The target is a transglycosylase SLT domain-containing protein from Flammeovirga.

Target sequence: MVANQLIVIDDDGKKRILQKYLSLTKSTKFYHEYLSQINQSIFNINGILSKYKLHTDLKYVAALESHMNPNAVSRSGAKGVWQFKHDTAKELGLIYENSDKRGCVTASTHAVAQYFMHHLNYLEDDYLKVILAHHLGLQGTINYMKSQRVEKLNKINKNTHTYLIHYLAHYMALNKYFD

Starting minibinder sequence: DEDEELSSSGNMEELEDLLDEIDELKELGMSEEGVEEIKDAVVELAENDPEGFREFRKRVIKAIRLLKASQ

Predicted structure:
Amino acid sequence: MVANQLIVIDDDGKKRILQKYLSLTKSTKFYHEYLSQINQSIFNINGILSKYKLHTDLKYVAALESHMNPNAVSRSGAKGVWQFKHDTAKELGLIYENSDKRGCVTASTHAVAQYFMHHLNYLEDDYLKVILAHHLGLQGTINYMKSQRVEKLNKINKNTHTYLIHYLAHYMALNKYFD
Amino acid sequence: DEDEELSSSGNMEELEDLLDEIDELKELGMSEEGVEEIKDAVVELAENDPEGFREFRKRVIKAIRLLKASQ
Repeated sequence: MVANQLIVIDDDGKKRILQKYLSLTKSTKFYHEYLSQINQSIFNINGILSKYKLHTDLKYVAALESHMNPNAVSRSGAKGVWQFKHDTAKELGLIYENSDKRGCVTASTHAVAQYFMHHLNYLEDDYLKVILAHHLGLQGTINYMKSQRVEKLNKINKNTHTYLIHYLAHYMALNKYFD
Repeated sequence: DEDEELSSSGNMEELEDLLDEIDELKELGMSEEGVEEIKDAVVELAENDPEGFREFRKRVIKAIRLLKASQ
């Protein structure tokens, strides 16, 4: 169960998740550094998500996006633990005049919580759709589901979007330490 | 050096066992590229981090069990 949703995983889904899981955890030094990085922010993130009455399994989106590194910057300019792009960050109030708060865990987590609540409202309280919408946006998620001819994302198989596979792999690697 | 050789021989048995277990993941359908990446990592663990090696082996054995349970 992820975010109180039952997930059904076939053989192909298991292979995909387990391959990423083993890749994430193959270097004990790297894996312990990853756990340490997450531990610095995890309780603040959990507290804020809970204040918005969001399921705290959403924190694993930040784990997937940045390994919970508030200083992460992608090649495309996404920043912070949640990897907001500039336009989304500006729309959410994280960028104002000469201030960019995407690197602030507290500010960016308040912003992402509002973003998640907005998406949950449009996506029928379906956390897997909201997780994918962080990557594809709301319309991109709708288009993806139409192209796959599915109404739900809880059946994990060979066609499941790689973002969800990676989310589940990070969940598997981390949840026993932080839940 | 004799103590080092004996220790190296014991570590080589554990390494060979884990490499065989990783090959079982390949037979269960994991990609060849993913399997080779994991093999490279465990060779380094066997030399540099024996406790990390044993911890990762538990994860490999768990993965094998999960894949076999699905038939």

All structures and binding outcomes here are computer predictions, not measurements.

The first step combines two binder mutations, Glu37→Tyr and Leu67→Ala. Glu37, in helix 2, forms a salt bridge with target Lys26, while Leu67, in helix 4, packs against target Lys14, Lys15 and Leu18. The variant is predicted to bind worse than the starting design, which remains the baseline. No reliable pose emerges, and either the lost charge pair or the smaller hydrophobic side chain could be responsible.

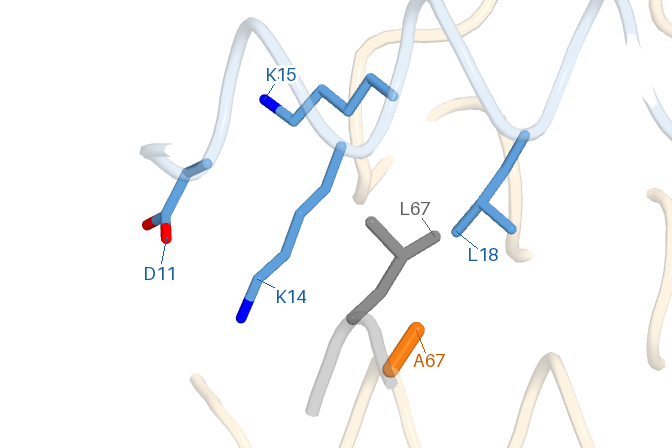
Leu67→Ala overlaid on the baseline pose near target Lys14, Lys15 and Leu18, with the old side chain gray, the new one orange and target residues blue. Only one of the repeated predictions is pictured each time, with dashes for its possible hydrogen bonds; the text goes by what most predictions agree on, which may be fewer bonds.

Step 2 pairs Ser31→Leu with Phe56→Ile. Ser31, in a loop, hydrogen-bonds to target Gln19, and Phe56, in helix 4, rests on target Leu22, Thr25 and Lys26. Predicted binding is reduced, and the pose is uncertain. Removing a hydroxyl and removing a flat aromatic ring are both plausible costs.

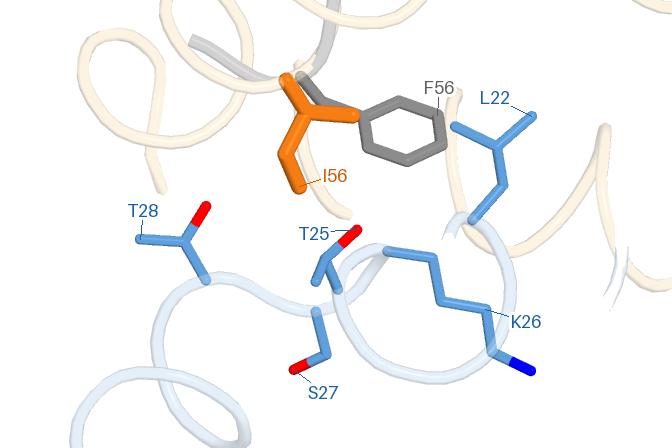
Phe56→Ile overlaid on the baseline pose near target Leu22, Thr25 and Lys26.

Step 3 changes the leucine beside target Lys14, Lys15 and Leu18 on its own, with Leu67→Arg. This is predicted to be deleterious. The model cannot place the variant with confidence, but arginine probably suits the site poorly, bringing positive charge to two lysines in place of compact nonpolar packing.

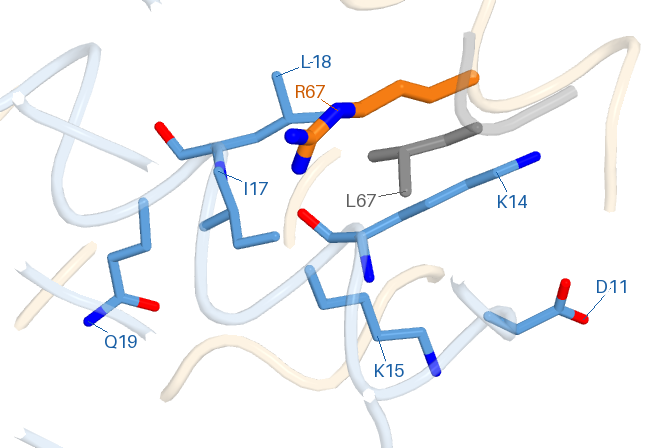
Leu67→Arg overlaid on the baseline pose near target Lys14, Lys15 and Leu18.

Gly29→Arg, in step 4, alters a loop residue that only grazes target Lys15. The variant is predicted to bind worse and has no dependable pose. Arginine may repel the lysine, or the loop may need a backbone conformation that glycine adopts more easily.

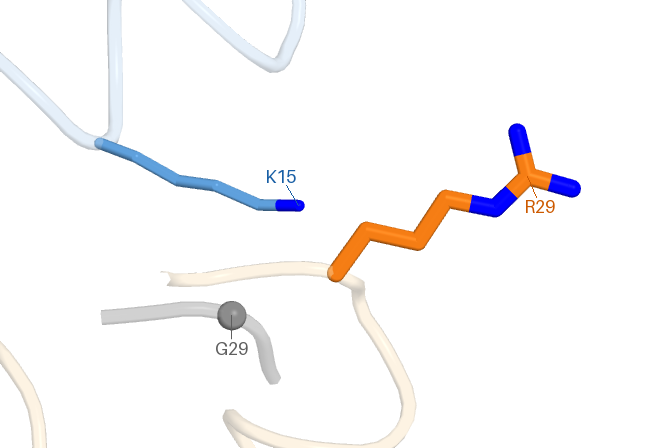
Gly29→Arg beside target Lys15.

Step 5 introduces Leu25→Asn in helix 1 and Asp49→Asn in a loop. The original residues make marginal contact with target Leu22 and Thr28, respectively. Predicted binding is reduced, with no clear pose. Such faint contacts do not explain the result, although a polar residue at position 25 could disturb the binder's own packing.

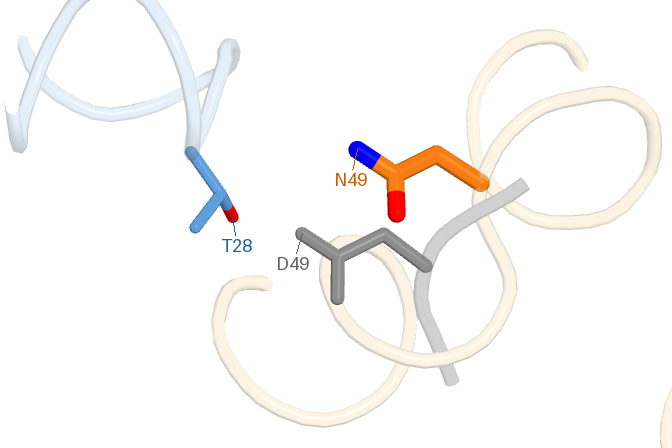
Asp49→Asn beside target Thr28.

In step 6, Phe56→His replaces the ring lying on target Leu22, Thr25 and Lys26. The mutation is predicted to be deleterious and leaves the pose unresolved. Histidine is smaller and more polar, so it likely covers this largely nonpolar surface less well.

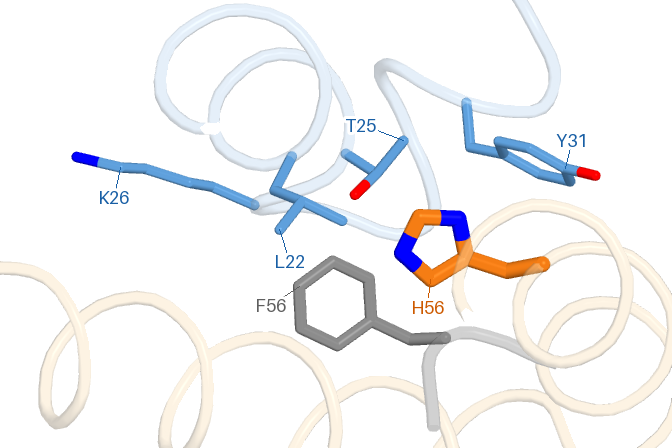
Phe56→His with target Leu22, Thr25, Lys26 and Tyr31.

Step 7 makes Phe56→Tyr at the same site, together with Ser70→Asn. Ser70, near the end of helix 4, hydrogen-bonds to target Asp11 and packs against target Lys14. The pair is predicted to bind worse, without a trustworthy pose. Tyrosine's hydroxyl may be hard to accommodate, though the larger residue at position 70 could equally be the cause.

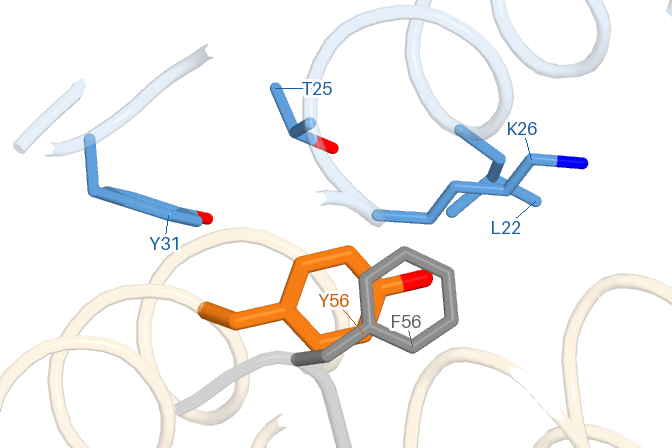
Phe56→Tyr with target Leu22, Thr25, Lys26 and Tyr31.

Step 8, Gly34→His, adds a side chain where helix 2 brushes target Gln19. Predicted binding is reduced, and no convincing pose is found. The helix may pass too close to the target to leave room for a ring.

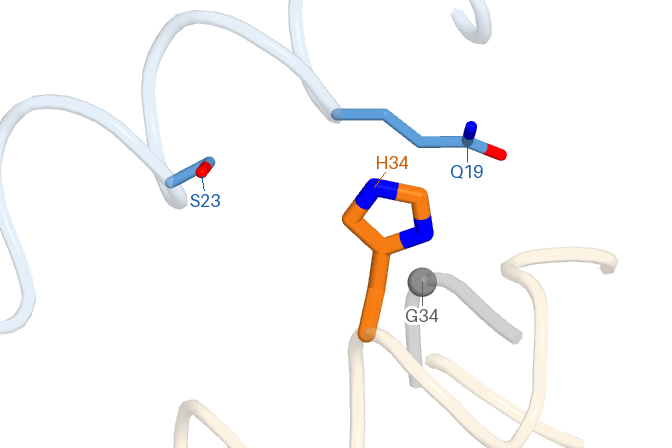
Gly34→His near target Gln19 and Ser23.

Step 9 joins Asp49→His with Arg59→Trp. Asp49 lies at the fringe of target Thr28. Arg59, in helix 4, packs against target Tyr21 and Thr25 and hydrogen-bonds to both the side chain and backbone of that threonine. The combination is predicted to be deleterious, and its pose is uncertain. Tryptophan may be too bulky here, but its effect cannot be separated from that of His49.

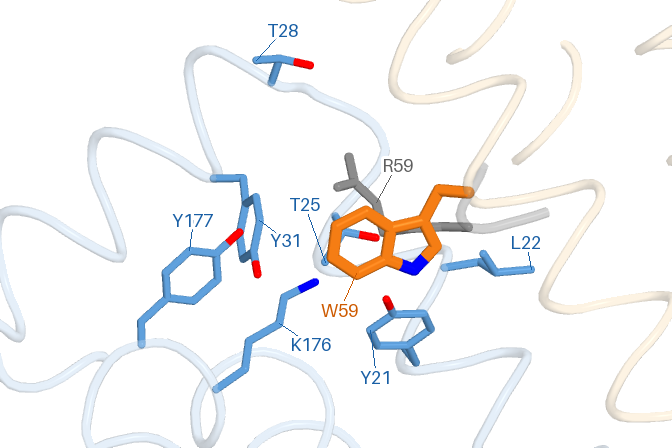
Arg59→Trp overlaid on the baseline pose near target Tyr21, Thr25 and Tyr177.

Gly52→Asp, in step 10, changes a helix 4 residue that scarcely reaches target Thr28. The variant is predicted to bind worse, with no reliable placement. The contacts offer little explanation, though space may be tight.

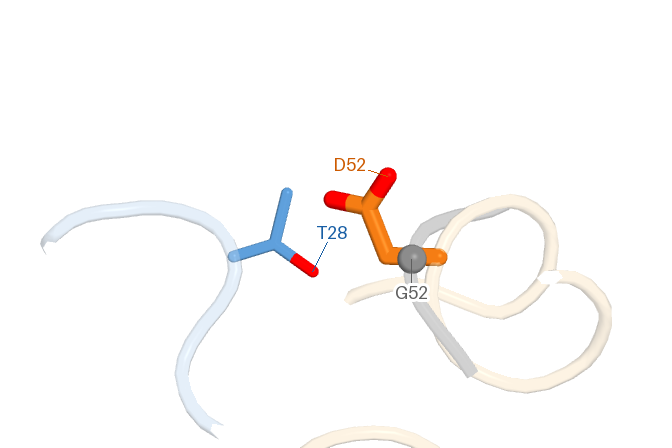
Gly52→Asp beside target Thr28.

Step 11 makes the single mutation Arg59→Thr, at the residue that meets target Tyr21 and Thr25. Predicted binding is reduced and the pose is unsettled. Threonine can form hydrogen bonds, but it is probably too short to reach partners across this gap.

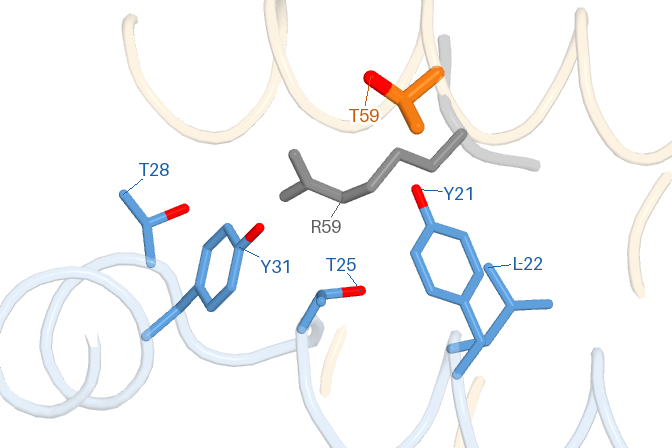
Arg59→Thr overlaid on the baseline pose near target Tyr21 and Thr25.

In step 12, Leu67→Phe puts a ring where leucine meets target Lys14, Lys15 and Leu18. This is predicted to be deleterious, again without a firm pose. Since phenylalanine is also nonpolar, the site seems to select for size and shape as well as hydrophobicity.

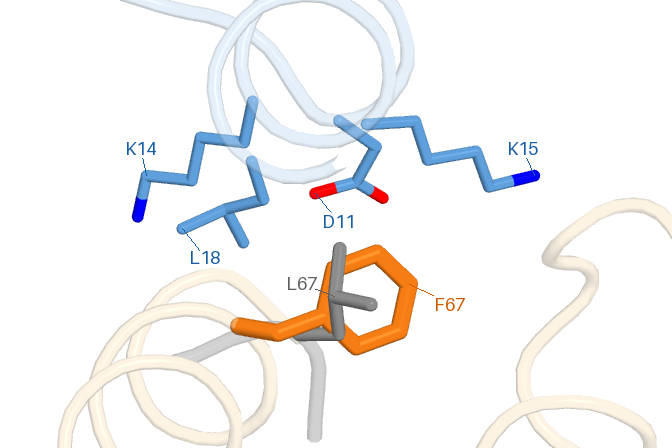
Leu67→Phe with target Asp11, Lys14, Lys15 and Leu18.

Step 13 combines Leu67→Ile with Ser70→Val, changing both that leucine and the serine bonded to target Asp11. The variant is predicted to bind worse and cannot be placed confidently. Valine has no hydroxyl to offer the aspartate, and isoleucine branches closer to the backbone than leucine. Either could matter.

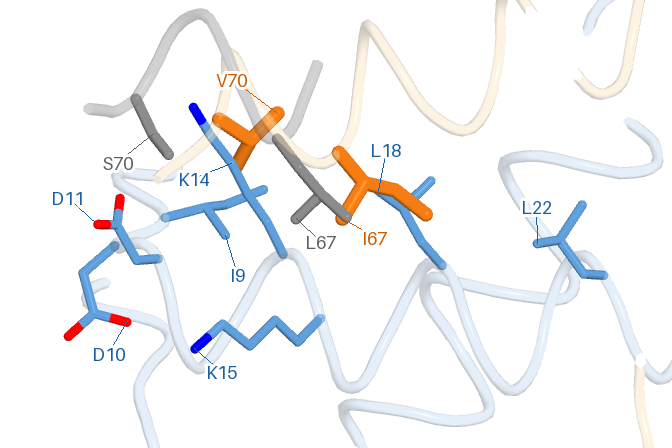
Leu67→Ile and Ser70→Val overlaid on the baseline pose near target Asp11, Lys14, Lys15 and Leu18.

Step 14 is Leu66→Ile, at a helix 4 residue that packs against target Leu18. Predicted binding is improved, and this variant becomes the baseline. Ile66 keeps the Leu18 contact and also reaches target Lys14. With size and hydrophobicity essentially unchanged, the likely explanation is shape: the branch may sit better between the target's leucine and the nonpolar stem of its lysine.

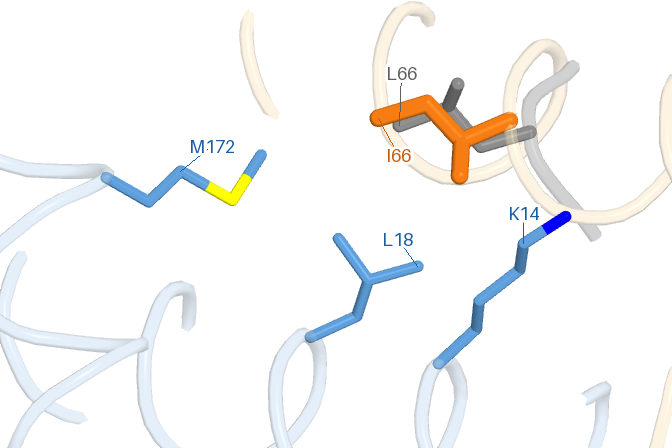
Leu66→Ile with target Lys14, Leu18 and Met172.

Step 15 adds Leu28→Ile and Met30→Val to this baseline. Leu28, in helix 1, lightly touches target Lys15, while Met30 extends from a loop onto target Leu18, Gln19 and Leu22. The variant is predicted to bind much worse, with no dependable pose, so neither mutation is kept. Valine probably cannot span the surface that methionine covers, although Ile28 may also contribute.

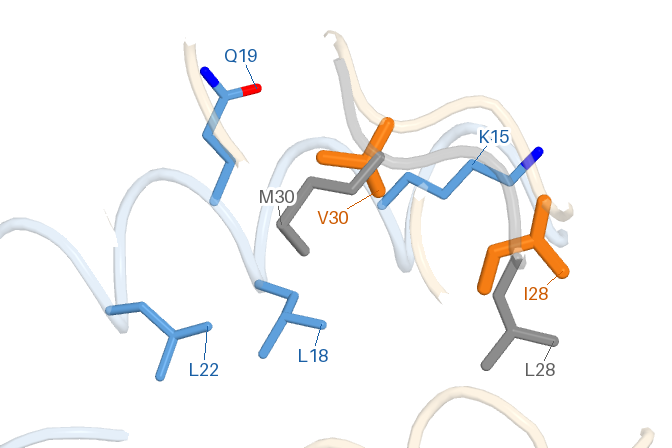
Leu28→Ile and Met30→Val with target Lys15, Leu18, Gln19 and Leu22.

Step 16 brings together Ala41→Gly and Arg59→His. Ala41, in a loop, packs against target Lys26. In the current baseline, Arg59 lies against target Tyr21, Thr25 and Tyr31 and hydrogen-bonds to Thr25. Predicted binding is greatly improved, and both mutations enter the baseline. Gly41 makes no consistent target contact, whereas His59 hydrogen-bonds to target Tyr21 and Tyr177 and packs against both tyrosines and Thr25.

The rest of the interface also shifts. Binder Gly29, Gly34 and Glu37 gain backbone hydrogen bonds to target Lys15, Gln19 and Lys26, respectively. Meanwhile, binder Met30 loses its packing on target Leu22, Ser31 a hydrogen bond to target Gln19, and Glu37 its packing on target Lys26. Histidine may suit the tyrosines by offering polar ring atoms with more reach than threonine and less bulk than tryptophan, and glycine may let the binder settle closer. Neither mutation is tested alone, so the gain belongs to the pair.

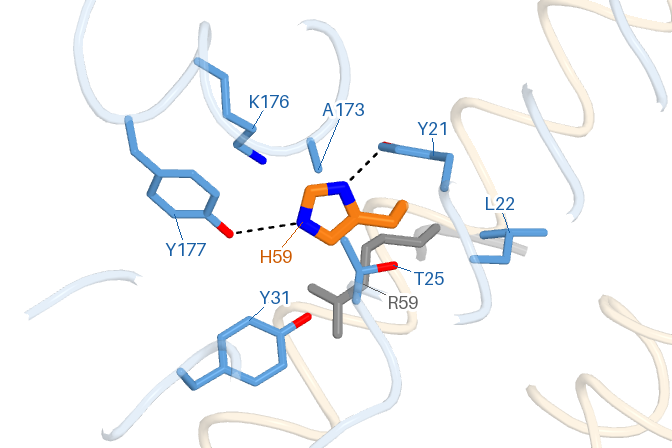
Arg59→His with target Tyr21, Thr25 and Tyr177.

Step 17, Val60→Arg, changes a helix 4 residue at the edge of target Leu22. It is predicted to be strongly deleterious, and the baseline stands. No clear pose is obtained. A long, charged side chain may disrupt the nonpolar patch or the binder's own core.

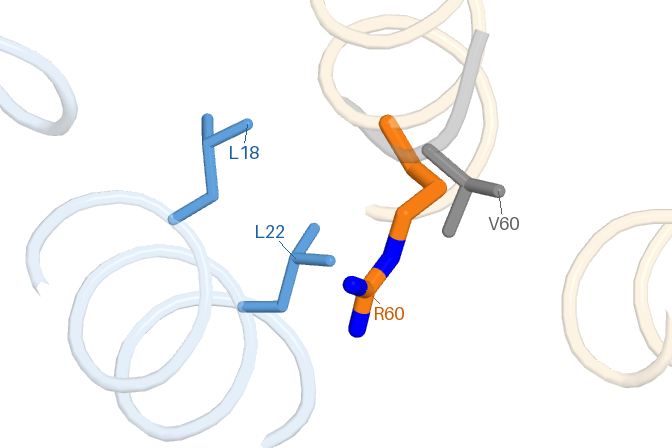
Val60→Arg overlaid on the baseline pose near target Leu18 and Leu22.

Step 18 pairs Gly52→Leu with Lys58→Val, both in helix 4. The original residues just skim target Tyr31 and Lys176, respectively. The variant is predicted to bind much worse, lacks a reliable pose and is set aside. Crowding at position 52 would also fit the aspartate result, but valine's low helix propensity is another possible cause.

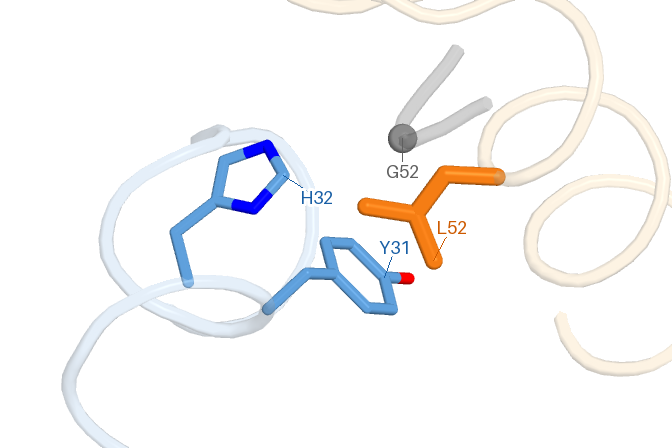
Gly52→Leu near target Tyr31 and His32.

The best design is the one from step 16, carrying Ala41→Gly, Arg59→His and Leu66→Ile. It is predicted to bind much better than the starting design, and its interface is modelled with confidence.

Final sequence: DEDEELSSSGNMEELEDLLDEIDELKELGMSEEGVEEIKDGVVELAENDPEGFREFRKHVIKAIRILKASQ

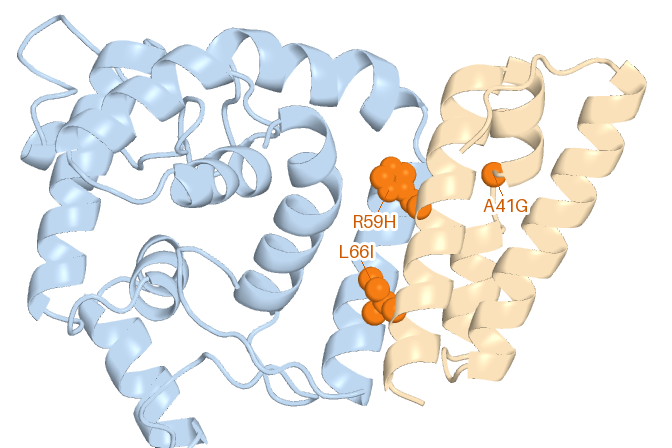
The final complex, with the target pale blue, the binder pale orange and side chains that differ from the start shown as orange spheres.

For this target, the predictions favor a closely fitted nonpolar cover over its Leu18 and Leu22, supplied by binder Met30, Ile38, Phe56, Ala63, Ile66 and Leu67. Phenylalanine is preferred at position 56 and leucine at 67, over every replacement tried. Isoleucine is preferred to leucine at 66, where in the final model it touches target Leu18 and Met172.

Around this patch, the predictions favor well-placed hydrogen bonds. Binder His59, introduced together with Gly41, bridges target Tyr21 and Tyr177, while binder Glu55 bonds to target Tyr177 and binder Asp49 to target His32. Backbone bonds from binder positions 29, 34, 37 and 40 engage target Lys15, Gln19 and Lys26, so close approach seems more important than the starting salt bridge, which is absent from the final model.

The predictions disfavor replacing the binder's glycines at 29, 34 and 52 with the larger residues tried, placing arginine at 60 or 67 beside the nonpolar patch, and shortening position 59 to threonine. Shortening Met30 also looks risky, though it is tested only as part of a pair.